Client: The target is the sulfur carrier protein ThiS from Bacteroidota: MEILLNNKPDKIEGFKKLTVKELLNLKKYTYKMLIVRVNDKTVKSDDYEKTYIKEGDNVAVIHLMTGG

The starting nanobody is: QVQLVESGGGSVQAGGSLRLSCAASGQTSKLLLLGWFRQAPGKEREGVAALRVYGGLTYYADSVKGRFTVSLDNAKNTVYLQMNSLKPEDTALYYCAASNYIDDDDPLGVNYDYWGQGTQVTVSA

Structure prediction before any mutation:
């Protein structure tokens, strides 16, 4: 499947759909302070395991680097 | 290629517990779905439990729900099946399986890419 990830096309093999949690683990976005959006809707961390990403979705993962 | 090696089988009385292990080696980086299957004498191989590698979602056959737990140790490339409250009908050859893709419609189906040789579990009354 293919998505837009942080404004770049990204090809993900072996899935028809995947959860936000799966995407974060696959891409190694394991930082504590993340903002995740799927099609411009913010996904809270409690919802990572139950929010699906599918073909053509626009996904943003933003690492909040505060306090250095 | 991926190699799967099961261990932890044995004999136990009804009500007892066993933990099966499955060590994966080879080209494991593309594995997305891990499963446990079993086959009793004279019966078809059936799915018991499955786990999505990156999401931690699990699936269980109705006959084992609440009694069996599948888990993954990524650092050791090892999947486990904790089997509690064992019954004589759980007696079977247990297989580990792995796949490079996920069939969302049938995660307990036998259409996995790689298979182990099996470990025997025997539960006596």
């Amino acid at each position: 499947m293919e998505i837009l990830l942080n404004n770049k096309p990204d090809k993900i093999e072996g899935f028809k759909k995947l959860t936000v949690k799966e995407l974060l683990n696959l891409k190694k976005y394991t930082y504590k302070m993340l903002i995740v959006r799927v099609n411009d809707k913010t996904v809270k961390s409690d919802d990572y395991e139950k929010t699906y990403i599918k073909e053509g979705d626009n996904v943003a993962v933003i690492h909040l680097m505060t306090g250095g | 290629q991926v190699q799967l090696v099961e261990s932890g089988g044995g004999s136990v009385q009804a009500g007892g517990s066993l933990r099966l292990s499955c060590a994966a080696s080879g080209q494991t980086s593309k594995l997305l779905l891990l499963g446990w299957f079993r086959q009793a004498p004279g019966k078809e191989r059936e799915g018991v439990a499955a786990l999505r590698v990156y999401g931690g979602l699990t699936y269980y056959a109705d006959s084992v729900k609440g009694r069996f737990t599948v888990s993954l140790d990524n650092a050791k490339n090892t999947v486990y099946l904790q089997m509690n409250s064992l019954k004589p009908e759980d007696t079977a050859l247990y297989y580990c399986a792995a796949s490079n893709y996920i069939d969302d419609d049938d995660p307990l189906g036998v259409n996995y890419d790689y298979w182990g040789q099996g470990t025997q579990v025997t539960v006596s009354a």

Consultant: All structures and binding outcomes here are computed predictions, not measurements.

Client: Is the binder's G55K variant predicted to bind better?

Consultant: No, far worse. Binder G55, in CDR2, only grazes target K21 and E22, and with lysine there is no reliable bound structure. The loop may need glycine's small size or backbone freedom.

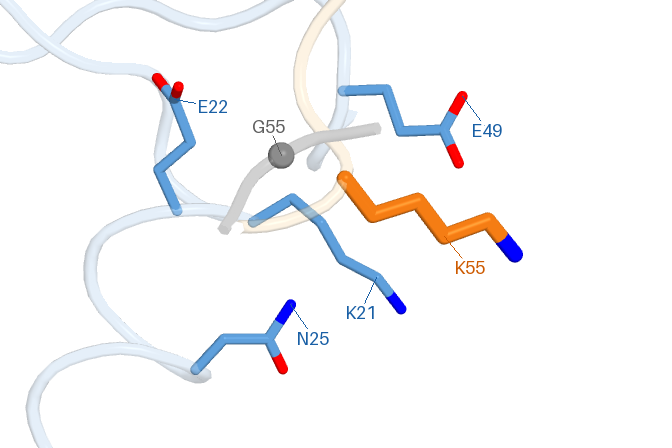
G55K near target K21, E22, N25 and E49, with the old side chain gray, the new orange and target residues blue. These views use one predicted model apiece and draw its polar contacts as dashes; some don't hold up in repeat predictions, and the text doesn't count them.

Client: How would binding shift with L32F, Y101F, D106N and Y112K?

Consultant: It is predicted to strengthen, making this variant the baseline. In CDR1, F32 keeps leucine's contacts with target G14 and F15. In CDR3, Y101 rests against target G14, while F101 also reaches F15 and K16, perhaps settling better without the hydroxyl. Binder positions 106 and 112 make no lasting contact before or after. No single replacement can take the credit.

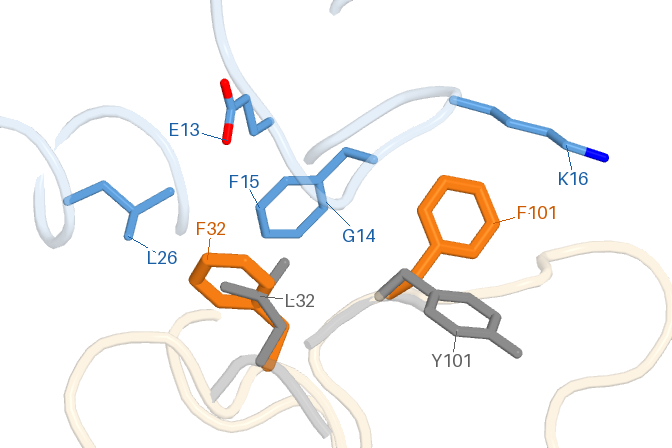
L32F and Y101F beside target E13, G14, F15, K16 and L26.

Client: What is your verdict on Y54Q, L57F, I102V and D103E: help, hindrance or neither?

Consultant: A large predicted hindrance. In the baseline, Y54 lies against target E22, N25 and L26, and I102 against F15, while binder L57 and D103 make only glancing contact. The variant cannot be placed with confidence, so the responsible replacement is unclear.

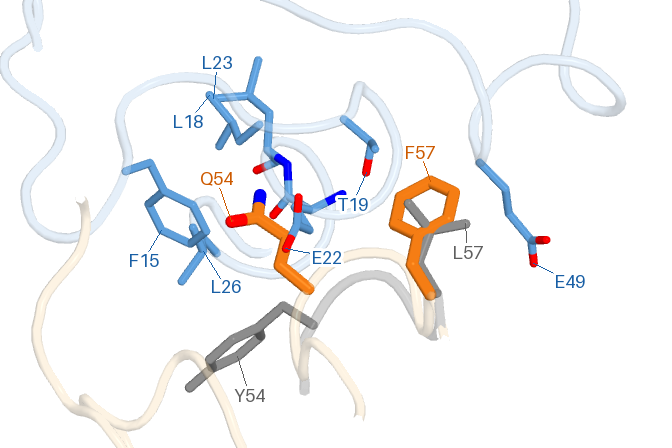
Y54Q and L57F overlaid on the earlier pose, near target T19, E22, L26 and E49.

Client: Could Y54L cost the binder some grip?

Consultant: No, the modelled grip stays about the same, and the baseline keeps Y54. Leucine covers the same target helix residues, E22, N25 and L26, and retains the backbone hydrogen bond to N25, suggesting the aromatic ring is dispensable.

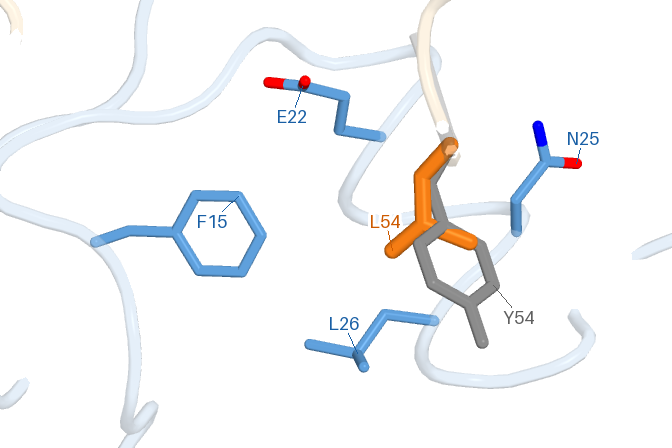
Y54L beside target F15, E22, N25 and L26.

Client: Can you tell me whether R52M improves or worsens binding?

Consultant: It greatly worsens predicted binding. Binder R52 forms a salt bridge with target E22 and a hydrogen bond to the backbone of target K17. Uncharged methionine can supply neither, which may be why no convincing complex emerges.

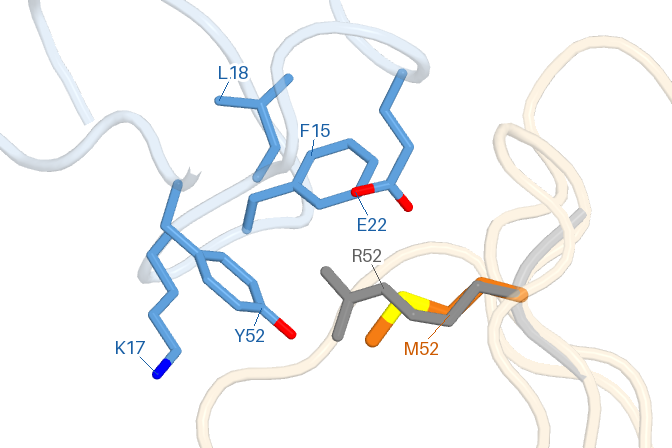
R52M overlaid on the earlier pose, near target F15, K17 and E22.

Client: Is the N100W variant predicted to be the better binder?

Consultant: No, much worse. Binder N100 merely brushes target G14, yet the variant has no dependable placement. That contact explains little; bulky tryptophan might distort CDR3.

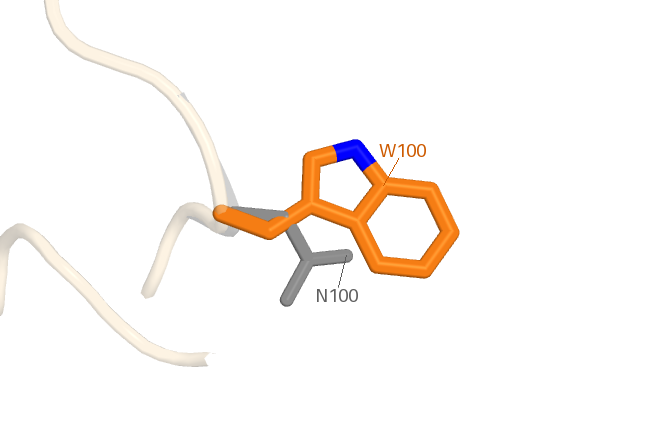
N100W overlaid on the earlier pose, with no target residue close enough to draw.

Client: How would binding shift if the binder took on R52L, G55S, F101Y and D103Y?

Consultant: It is expected to weaken sharply, with no trustworthy bound arrangement. Leucine cannot reproduce arginine's salt bridge to target E22, a plausible cause given R52M, though the other replacements may contribute.

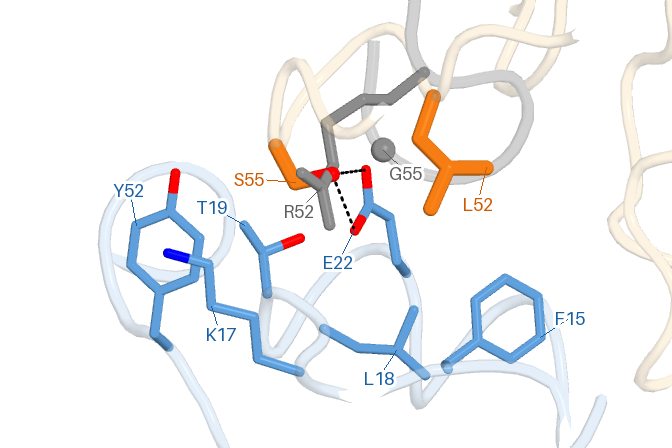
R52L and G55S near target K17, T19 and E22.

Client: Would you call G55E a help, a hindrance or neither?

Consultant: A major hindrance in the predictions. Binder G55 sits at the edge of target T19, K21, E22 and E49, and glutamate leaves the complex unresolved. Since both charges fare badly, space or backbone shape probably matters more than charge.

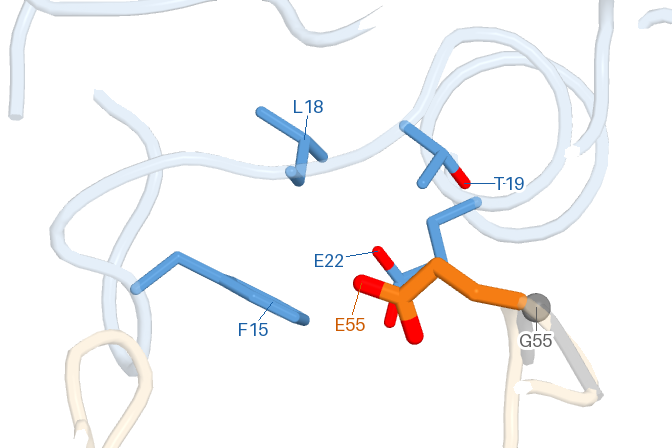
G55E overlaid on the earlier pose, near target F15, L18, T19 and E22.

Client: Could Y54G, G55V, N100R and I102L loosen the grip?

Consultant: Yes, the computed grip loosens greatly, and no clear binding position remains. The variant removes the side chain lying on the target helix and adds bulk at binder positions 55 and 100, both already sensitive. These effects cannot be separated from each other or from I102L.

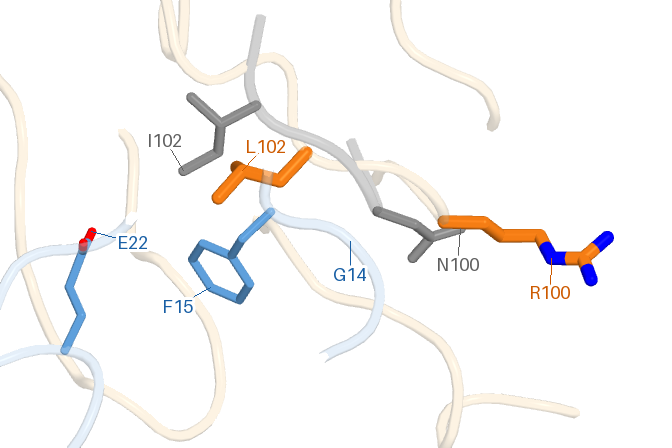
I102L and N100R near target G14, F15 and E22.

Client: Does I102D improve or worsen binding?

Consultant: It worsens predicted binding severely. Binder I102 makes a backbone-to-backbone hydrogen bond with target G14 and leans on target F15. Aspartate yields no reliable complex, probably because a charged group is costly to bury against a nonpolar ring.

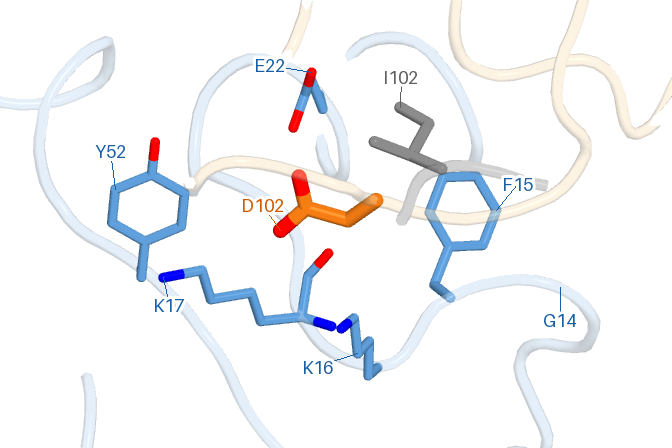
I102D near target G14, F15, K16 and K17.

Client: Is F101L predicted to give a better binder?

Consultant: No, a worse one. Leucine still meets target G14 and F15 but loses K16. The larger phenylalanine ring seems to span this target loop more fully, so the baseline keeps it.

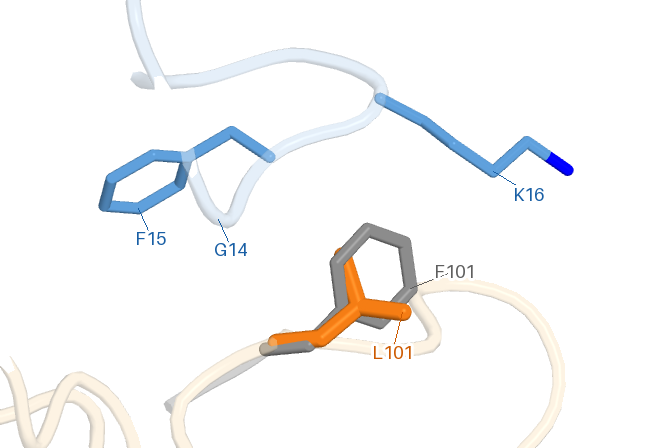
F101L beside target G14, F15 and K16.

Client: How would binding respond to L57P?

Consultant: It is predicted to strengthen greatly, and this becomes the baseline. Proline, like leucine, only skims target T19, E49 and Y52. The gains lie elsewhere: binder G55 forms a backbone hydrogen bond to target T19, and binder D105 a salt bridge with target K16. Proline restricts the backbone and may hold CDR2 in a better-fitting shape.

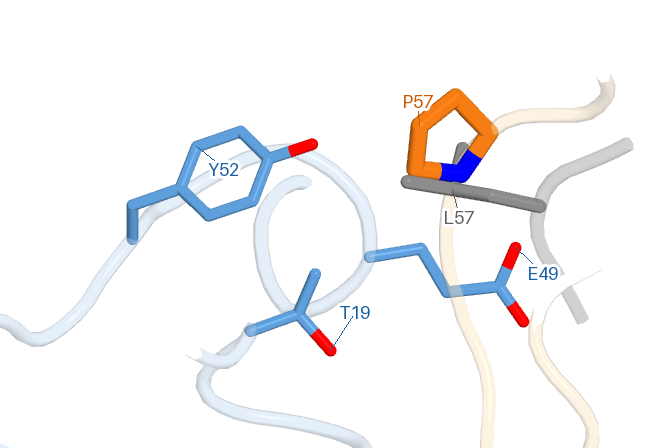
L57P beside target T19, E49 and Y52.

Client: And your verdict on F32L: help, hindrance or neither?

Consultant: A large hindrance, as modelled. Leucine still touches target G14 and F15, but binder F101 loses target F15 and K16, and binder G55 loses its bond to target T19. The ring at 32 apparently supports the other binding loops.

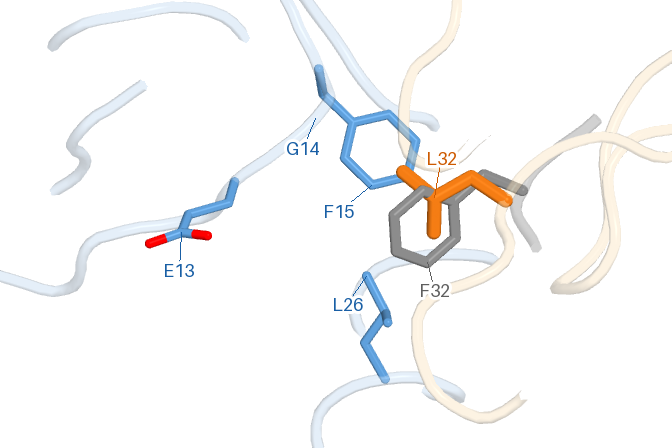
F32L beside target E13, G14, F15 and L26.

Client: Could Y54L, G56D, I102V and N106D cost some grip?

Consultant: Yes, the predicted grip loosens greatly. Binder L54 and V102 preserve their predecessors' contacts, and position 106 still has no steady one. Where G56 only grazes the target, D56 forms a salt bridge with target K21 but presses against negatively charged E49. The bond from binder G55 to target T19 also disappears. Repulsion or lost flexibility may outweigh the new bridge, though G56D is not isolated here.

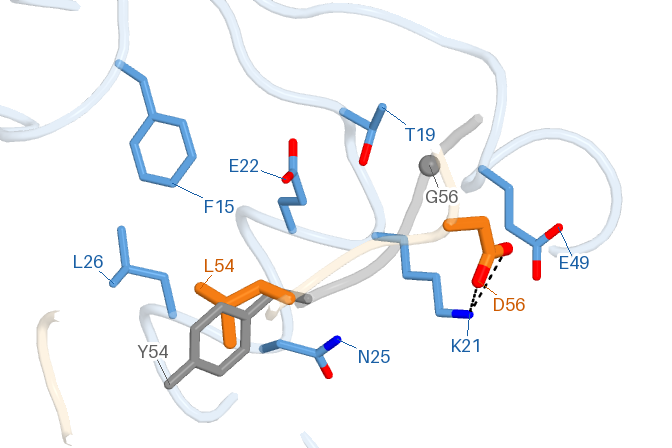
Y54L and G56D near target T19, K21, E22, N25, L26 and E49.

Client: Do R52H, Y54W, G56K and N100T improve or worsen binding?

Consultant: They worsen computed binding drastically, leaving no credible bound structure. The arginine pairing with target E22 is gone and CDR2 gains bulk at 54 and 56, but the blame cannot be apportioned.

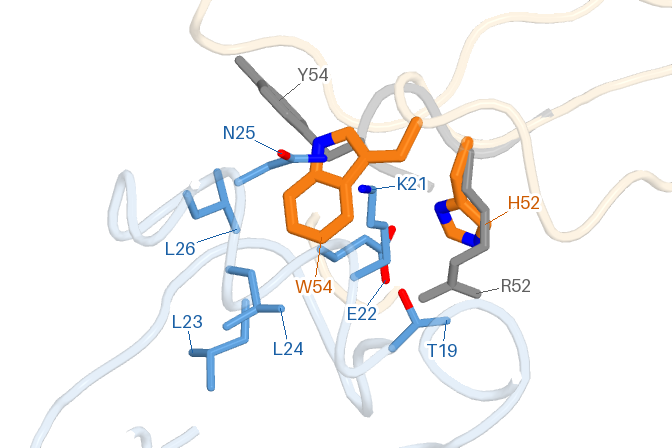
Y54W and R52H overlaid on the earlier pose, near target K21, E22, N25 and L26.

Client: On the current baseline, is Y54L alone predicted to bind better?

Consultant: Yes, predicted better, and it joins the baseline. Leucine keeps tyrosine's contacts with target E22, N25 and L26, including the backbone hydrogen bond, and binder F32 now reaches target L26. The same replacement looks neutral without P57, so its benefit seems to depend on the surrounding loop.

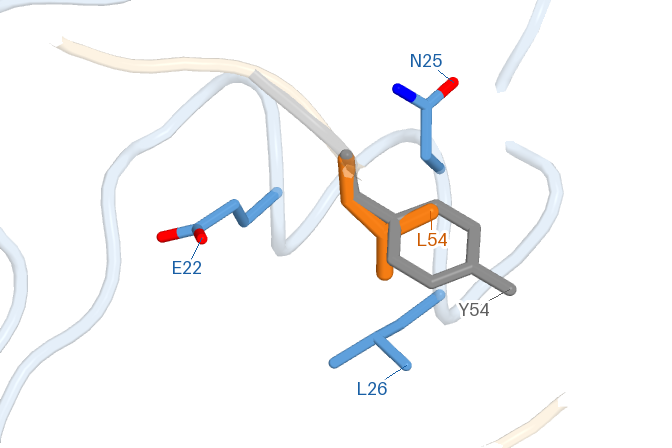
Y54L beside target E22, N25 and L26.

Client: How would binding shift with R52H alone?

Consultant: It is expected to weaken greatly. Histidine still touches and hydrogen-bonds to target E22, but loses the salt bridge and the bond to target K17's backbone. Binder D105 also loses its bridge to target K16, although binder D104 gains contact with target Y52. Shorter and mostly neutral, histidine seems to lack the necessary reach and charge.

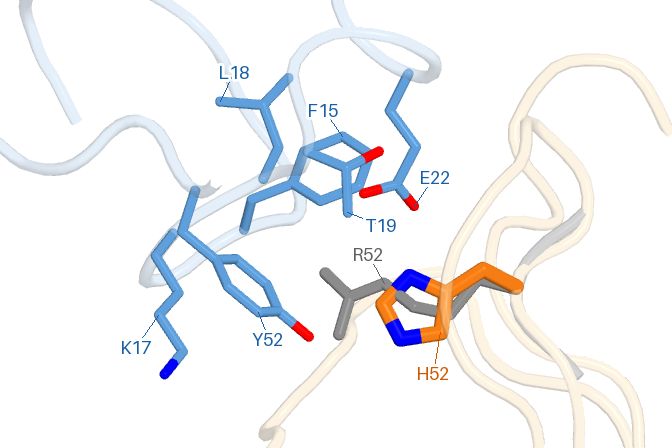
R52H near target K17, E22 and Y52.

Client: Which design comes out best overall?

Consultant: The one carrying L32F, Y54L, L57P, Y101F, D106N and Y112K. It is predicted to bind far better than the start, with a confidently modelled interface: QVQLVESGGGSVQAGGSLRLSCAASGQTSKLFLLGWFRQAPGKEREGVAALRVLGGPTYYADSVKGRFTVSLDNAKNTVYLQMNSLKPEDTALYYCAASNFIDDDNPLGVNKDYWGQGTQVTVSA

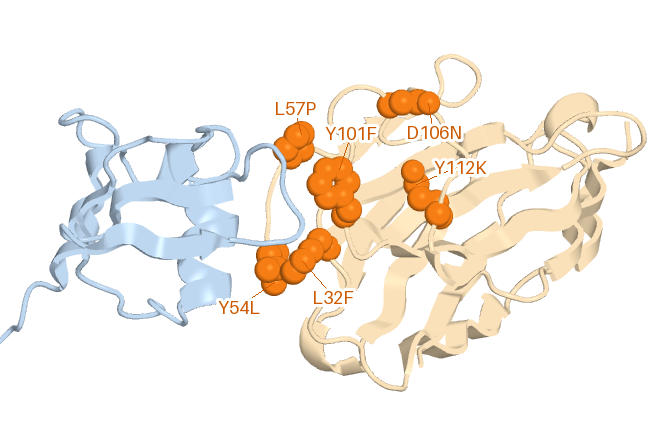
The final complex, with the target pale blue, the binder pale orange and side chains that differ from the start as orange spheres.

Client: What does this target want from a binder?

Consultant: The predictions favor nonpolar side chains over the target's G14 and F15: phenylalanine at binder positions 32 and 101, and isoleucine at 102, whose backbone also bonds to G14. Nearby, binder D104 rests on target K17 and D105 pairs with target K16.

In CDR2, they favor arginine at 52 for target E22 and the K17 backbone, leucine at 54 against the helix, glycine at 55 beside target T19, and proline at 57, which lies against target Y52 in the final model.

They argue against replacing binder R52, shrinking either phenylalanine to leucine, putting aspartate at 102, or adding bulk at 55 or 100. Keeping binder G56 also looks prudent, though that evidence comes only from combined replacements.